Mutating a nanobody against an inorganic diphosphatase

Target, inorganic diphosphatase from a Verrucomicrobiota bacterium: MESRLVGVIEAEQSEDGKTERNDRLIAVAAKSQTHAEIKSLSDVSPALLKEIEHFFISYNQERGKKFRPLGRYGPKRAERLVKKQTRKARRRK

Starting nanobody: QVQLQESGGGLVQAGGSLRLSCAASGSITSNTIVGWYRQAPGKQRELVAHSLPNYLHAYADSVKGRFTISRDNAKNTVYLQMNSLKPEDTAVYYCNARSLLSRSSGDNYWGQGTQVTVSS

Modelled complex:
Amino acid sequence: MESRLVGVIEAEQSEDGKTERNDRLIAVAAKSQTHAEIKSLSDVSPALLKEIEHFFISYNQERGKKFRPLGRYGPKRAERLVKKQTRKARRRK
Amino acid sequence: QVQLQESGGGLVQAGGSLRLSCAASGSITSNTIVGWYRQAPGKQRELVAHSLPNYLHAYADSVKGRFTISRDNAKNTVYLQMNSLKPEDTAVYYCNARSLLSRSSGDNYWGQGTQVTVSS
């Protein structure tokens, strides 16, 4: 099953005074006929996005970490993040 | 109430593929987030992927493009297809189920884990 990037929830994670980025890439099943209209996070219910963010926050609290959402962004920004991560990994290898 | 059982782990060469399965006893609803986490020796357990409501999926940066989560509601099972495996993917992989709306640890279910070992 292929999935298509629709956005990113950019975030920071803090533990023991150390803060680092911990972004969550969001995708949708590309072949799903019922969700063909979802092209960006802006097409997703704000209430659902809020509950997803609360879920990430709760998970990290259980592990003794603070998860702080910084913003919700569309697929172009998500793609740039993926390309940046891939390029960095190849240079280090 | 919900029990999770992982399967599909094993030893595989770098560049290979594995498909993990997480079978649930009991109902997984559309508001149940099912996810895959992994923990390598000496490291913290980390997110790999989540199956979210409305066919949304979430992925960690390190696995996007290589790993794909999918859900078969008829079989009450969630899968993790892992392609282009690297030695860095070596870990115990855990399945987790939690209600999206729950704030209680009582609605948080973990499997026993399945070992994935990627040889160079």
């Amino acid at each position: 099953m292929e999935s298509r990037l629709v956005g990113v929830i950019e975030a920071e994670q803090s533990e023991d005074g150390k803060t680092e980025r911990n972004d969550r890439l969001i995708a949708v099943a590309a072949k799903s006929q019922t969700h063909a209209e979802i092209k960006s996070l802006s097409d997703v219910s704000p209430a659902l996005l809020k509950e997803i963010e609360h879920f990430f926050i709760s998970y990290n609290q259980e592990r003794g970490k603070k998860f702080r959402p910084l913003g919700r962004y569309g697929p172009k920004r998500a793609e740039r993040l993926v390309k940046k991560q891939t390029r960095k990994a190849r240079r280090r290898k | 109430q919900v029990q999770l059982q992982e399967s599909g782990g094993g030893l595989v060469q770098a560049g290979g593929s594995l498909r993990l399965s997480c079978a649930a006893s009991g109902s997984i609803t559309s508001n149940t987030i099912v996810g895959w986490y992994r923990q390598a020796p000496g490291k913290q357990r980390e997110l790999v992927a989540h199956s979210l409501p409305n066919y949304l999926h979430a992925y960690a940066d390190s696995v996007k493009g290589r790993f794909t989560i999918s859900r078969d509601n008829a079989k009450n099972t969630v899968y993790l297809q892992m392609n282009s495996l690297k030695p860095e993917d070596t870990a115990v992989y855990y399945c987790n189920a939690r209600s999206l709306l729950s704030r209680s640890s009582g609605d948080n279910y973990w499997g026993q884990g399945t070992q994935v070992t990627v040889s160079s």

The site on the target combines a helical face, including L48, I52, F55 and Y59, with a strand running from R24 to A29. Numbering is sequential along each chain, not by an antibody scheme. All structures and binding effects here are computed predictions, and none has been measured.

Trial 1. What does P to F at position 53 do, where the CDR2 proline rests on target L48? Prediction: Binding is expected to weaken greatly. No reliable bound position emerges, perhaps because the loop needs proline's rigidity or lacks room for phenylalanine.

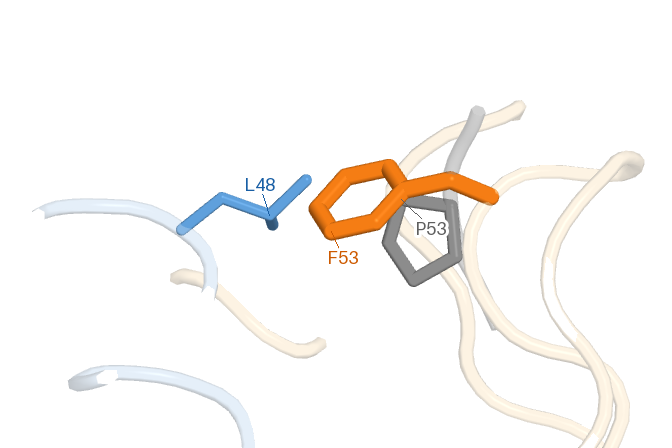
P to F at position 53 beside target L48, with the old side chain gray, the new one orange and the target blue. Dashes in these pictures mark polar contacts in a single prediction; the description keeps to bonds found in a majority of the models.

Trial 2. CDR2 residues H50 and L52 touch target F55 and I52, respectively. What follows from H to D at position 50 with L to H at position 52? Prediction: The calculation strongly disfavors the pair and cannot settle the nanobody's placement. These polar replacements probably suit the hydrophobic patch poorly.

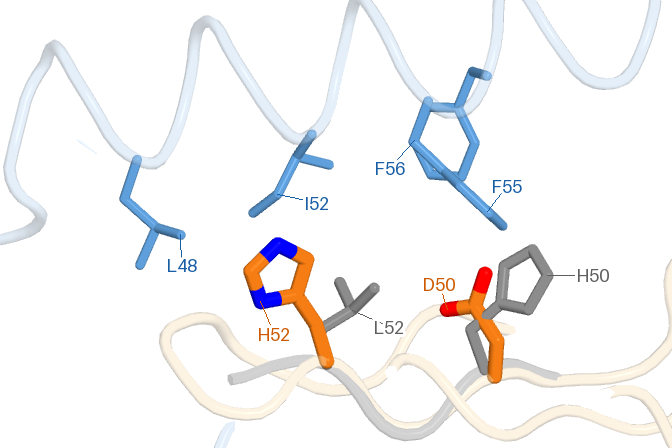
H to D at position 50 and L to H at position 52, overlaid on the earlier pose near target I52 and F55.

Trial 3. What about R to A at position 98, where the CDR3 arginine touches target F55 and forms a salt bridge with target E62? Prediction: Computed affinity is essentially unchanged, and the mutation is not kept. Alanine still touches target F55, so the salt bridge seems dispensable.

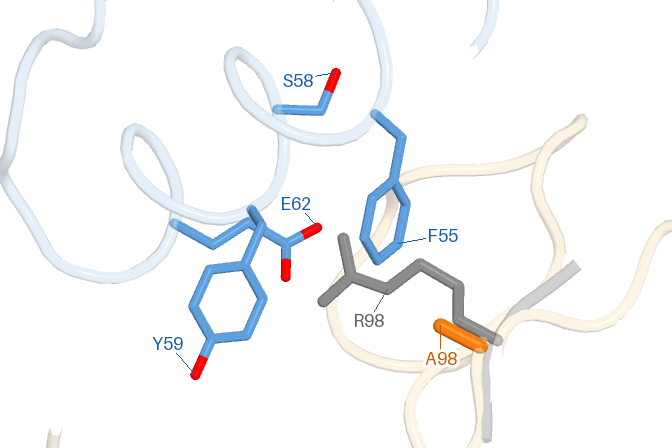
R to A at position 98, with target F55 and E62.

Trial 4. Binder L56 contacts target V44, and binder L101 contacts target E51. How do L to Y at position 56 (CDR2) and L to M at position 101 (CDR3) fare? Prediction: This is expected to be a much weaker binder, with no dependable pose. Tyrosine may be too bulky, though either mutation could be responsible.

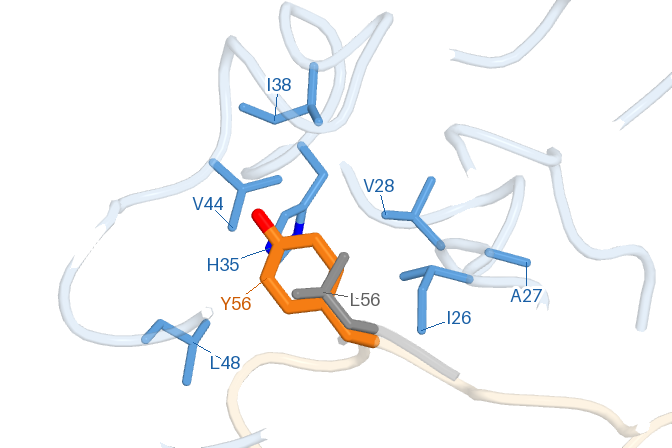
L to Y at position 56, among target I26, I38 and V44.

Trial 5. What if L to V at position 56, beside target V44, accompanies R to E at position 98, beside target F55 and E62? Prediction: Modelled affinity is far lower, and the docking is uncertain. Valine may fall short of leucine's contacts, or glutamate may repel target E62.

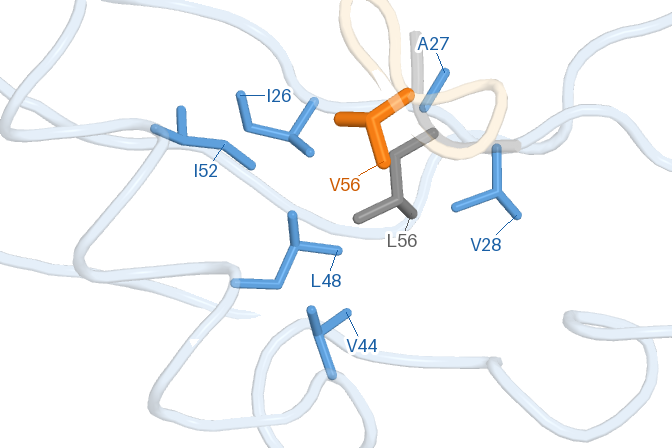
L to V at position 56, near target I26 and V44.

Trial 6. In CDR2, L52 meets target I52 and Y55 meets target H35. What comes of L to R at position 52 with Y to S at position 55? Prediction: The pair is predicted to weaken binding sharply. No clear complex forms, plausibly because arginine brings charge onto a nonpolar surface, although its effect is not isolated.

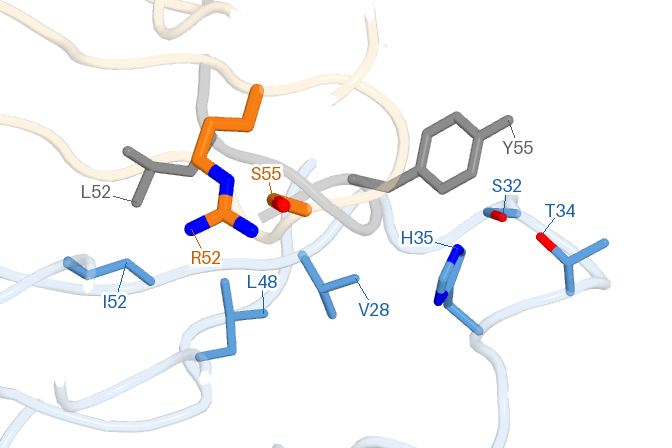
L to R at position 52 and Y to S at position 55, overlaid on the earlier pose near target I52 and H35.

Trial 7. Binder I33, in CDR1, touches target F55, while N54, in CDR2, touches target H35 and L48. What do I to V at position 33 and N to D at position 54 change? Prediction: Expected affinity stays about level, and neither is kept. Valine still reaches target F55 and aspartate makes no lasting contact, suggesting that asparagine's contacts add little.

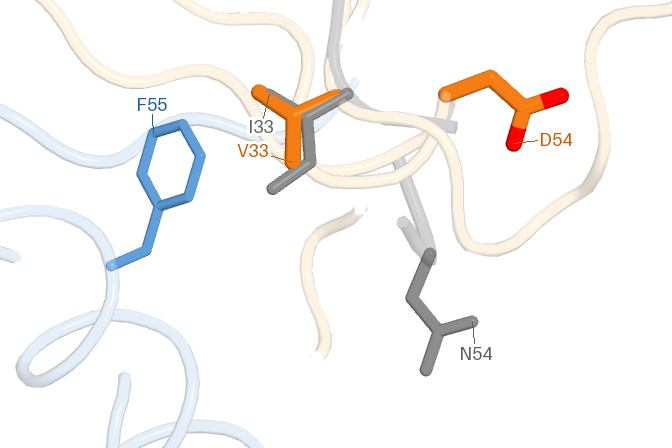
I to V at position 33 and N to D at position 54, with target F55 and the old binder overlaid on the new pose.

Trial 8. How does P to D at position 53, against target L48, turn out? Prediction: Computed affinity is lower, and the pose is unreliable. Since aromatic and acidic replacements both lose, proline's shape probably matters.

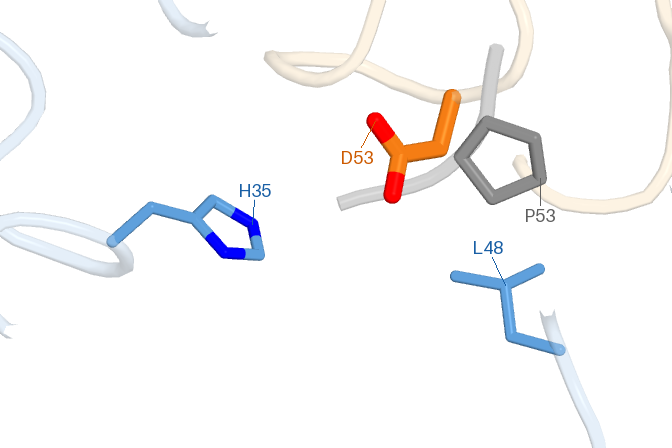
P to D at position 53, near target H35 and L48.

Trial 9. What happens with L to I at position 52 and L to V at position 56, where the leucines touch target I52 and V44? Prediction: The pair is heavily disfavored by the calculation, leaving the contacts undefined. Both replacements are hydrophobic, so branching close to the backbone or valine's shorter reach may be the problem.

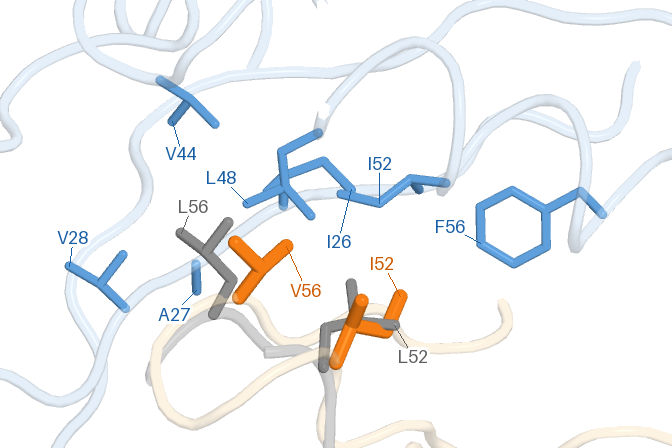
L to I at position 52 and L to V at position 56, with target V44, L48 and I52.

Trial 10. What does L to Q at position 52 do alone, opposite target I52? Prediction: A much weaker binder is expected, without a trustworthy pose. Glutamine is similar in size to leucine but polar, suggesting a need for hydrophobic contact here.

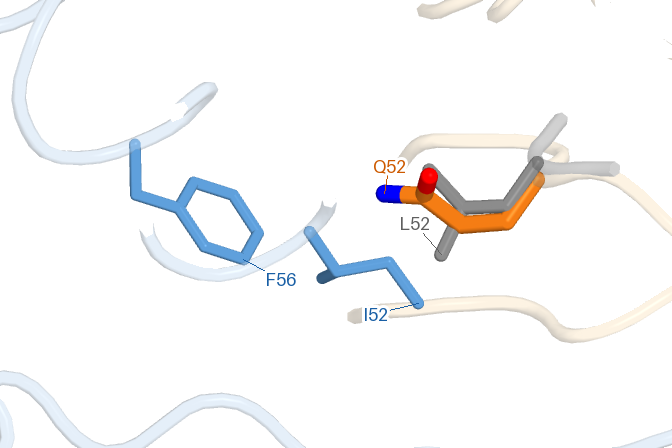
L to Q at position 52, beside target I52 and F56.

Trial 11. The starting nanobody is still the best design so far. What about H to I at position 50, where histidine lies against target F55? Prediction: The mutation is predicted to strengthen binding and is carried forward. Isoleucine touches both target F55 and F56, probably matching their nonpolar rings better. Framework R45 and L47 gain contacts, while binder N108 and W110 lose theirs.

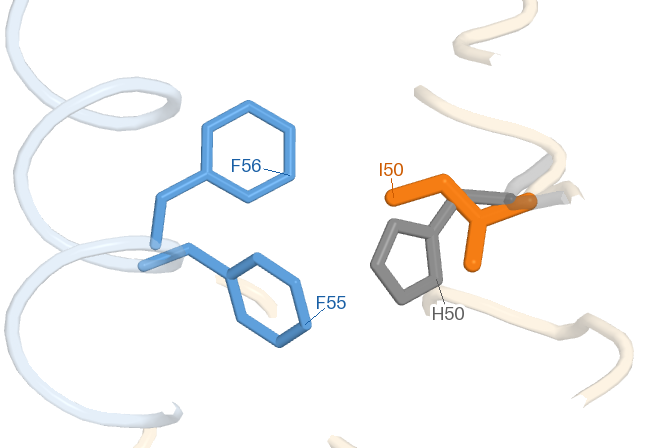
H to I at position 50, with target F55 and F56.

Trial 12. In CDR3, R98 contacts target F55 and E62, while R103 forms a salt bridge with target E51 and a hydrogen bond with target H54. How does R to K at positions 98 and 103 fare? Prediction: Modelled affinity is lower, so both arginines stay. Binder K98 only grazes its partners, K103 has no stable partner, and R45 and L101 each lose a contact. Charge alone apparently cannot replace arginine's reach and hydrogen bonding at one or both positions.

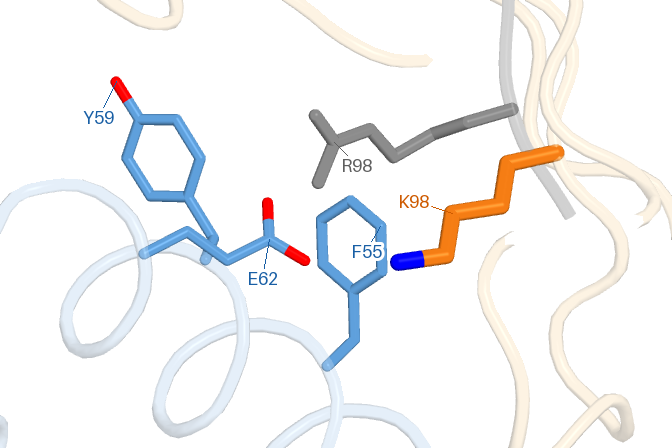
R to K at position 98, near target F55, Y59 and E62.

Trial 13. CDR2 residue H57 hydrogen-bonds to target S3, pairs backbones with target A27 and touches target A29; CDR3 residue L100 lies on target E51 and I52. What follows from H to L at position 57 with L to D at position 100? Prediction: The calculation favors the pair, and both are kept. Binder L57 retains the backbone bond and packs against target A27 and A29. Binder D100 has no steady contact, but neighboring L101 now reaches target I52 and F55. Either gain might outweigh the losses, which include the salt bridge from binder R98 and packing by binder I33 and I50.

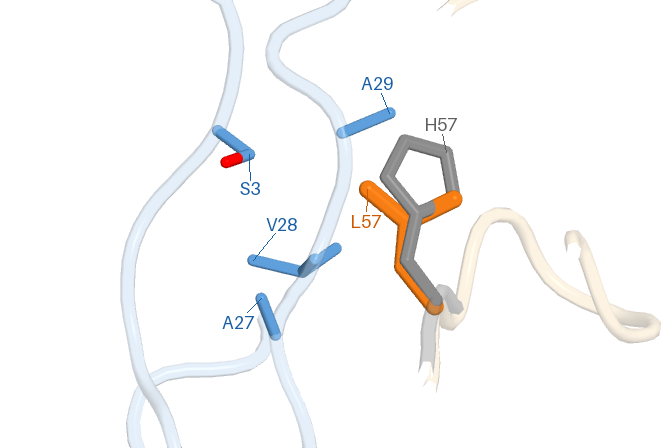
H to L at position 57, with target S3, A27 and A29.

Trial 14. Binder Y55 pairs backbones with target A29, while A58, also in CDR2, only brushes target L25, I26 and F56. What do Y to S at position 55 and A to Y at position 58 bring? Prediction: This is expected to be a stronger binder and becomes the best design so far. Serine preserves the backbone bond. The new tyrosine hydrogen-bonds to target R24 and lies against target R24 and F56, plausibly filling unused space, though neither mutation is tested alone. Framework L47 shifts onto target F55 and Y59, and binder Y59 loses its backbone bond to target L25.

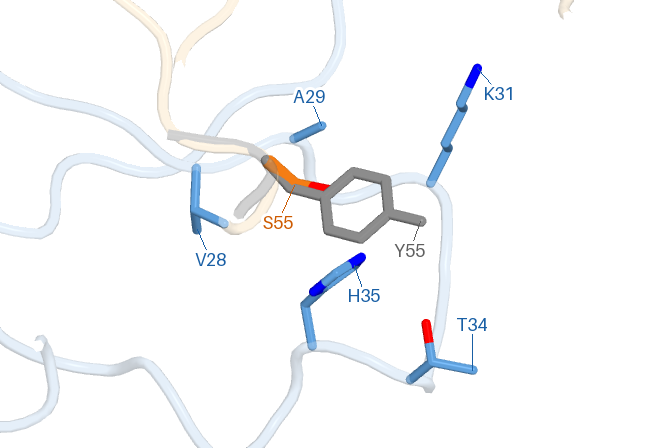
Y to S at position 55, near target A29 and H35.

Trial 15. What is the effect of L to M at position 52, facing target I52? Prediction: Computed affinity hardly moves, and leucine stays. Methionine makes the same contact, probably because it is also hydrophobic and unbranched near the backbone.

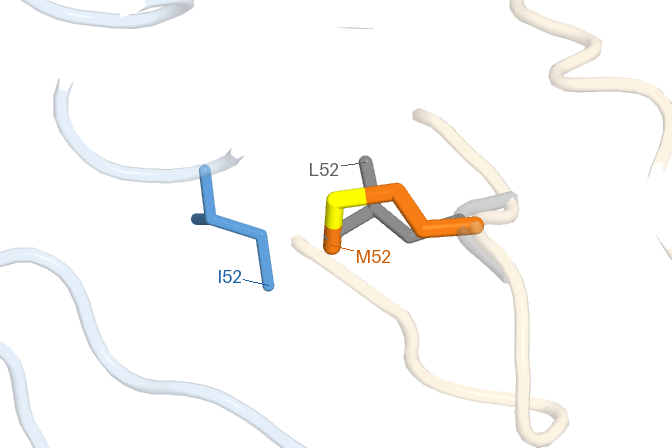
L to M at position 52, beside target I52.

Trial 16. Binder L57 lies on target A27 and A29, and binder Y58 on target R24 and F56. What about L to M at position 57 with Y to K at position 58? Prediction: Expected affinity is far lower, and the pair is dropped. No convincing pose remains; lysine may be repelled by target R24 and lacks tyrosine's ring, though methionine could contribute.

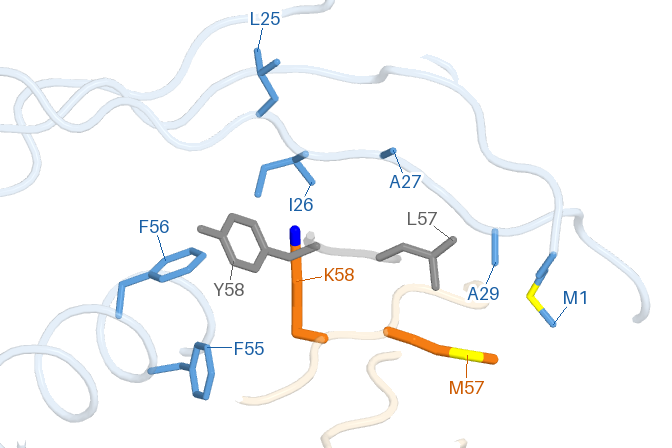
L to M at position 57 and Y to K at position 58, near target A27, A29 and F56.

Trial 17. How do L to S at position 57, over target A27 and A29, and R to I at position 98, against target F55, fare together? Prediction: They are predicted to weaken binding and are not kept. Serine holds the backbone bond but loses leucine's packing, while isoleucine still touches target F55. Binder L101 also leaves target I52 and F55, so reduced hydrophobic contact is a likely cause.

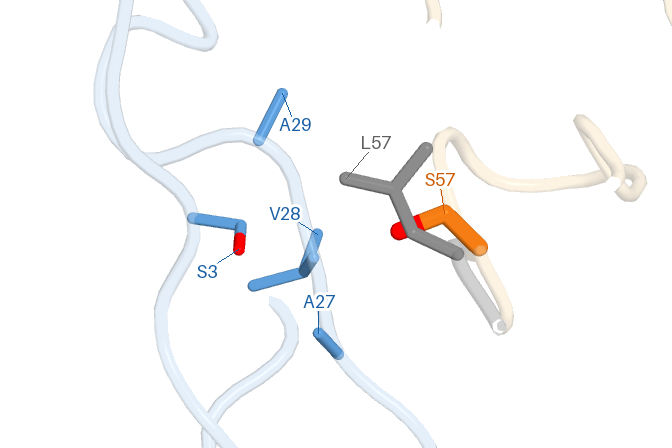
L to S at position 57, with target S3, A27 and A29.

The best design overall comes from trial 14. It carries I50, S55, L57, Y58 and D100, has a confidently modelled interface, and is predicted to bind far more strongly than the starting nanobody.

Final sequence: QVQLQESGGGLVQAGGSLRLSCAASGSITSNTIVGWYRQAPGKQRELVAISLPNSLLYYADSVKGRFTISRDNAKNTVYLQMNSLKPEDTAVYYCNARSDLSRSSGDNYWGQGTQVTVSS

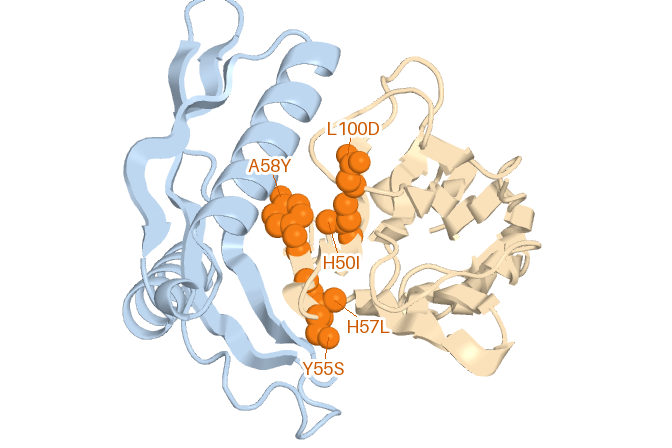
The final complex, with the target pale blue, the binder pale orange and the mutated side chains as orange spheres.

What does this target want from a binder? The predictions favor a CDR2 that covers the hydrophobic patch: isoleucine at position 50 against target F55, leucine or methionine at 52 against target I52, proline at 53 against target L48, and probably leucine at 56 among target I26, I38 and V44. Along the strand, binder positions 55 and 57 make backbone bonds to target A29 and A27, and paired mutations suggest leucine at 57 and tyrosine at 58. Binder Y37, L47, R98 and L101 add packing around target F55 and Y59, while the salt bridge to target E62 appears optional.

The predictions disfavor polar or charged residues at binder position 52, and phenylalanine or aspartate at 53. With less certainty, because these mutations come in pairs, they also argue against aspartate at 50, valine or tyrosine at 56, serine at 57, lysine at 58, and replacing both R98 and R103 with lysine.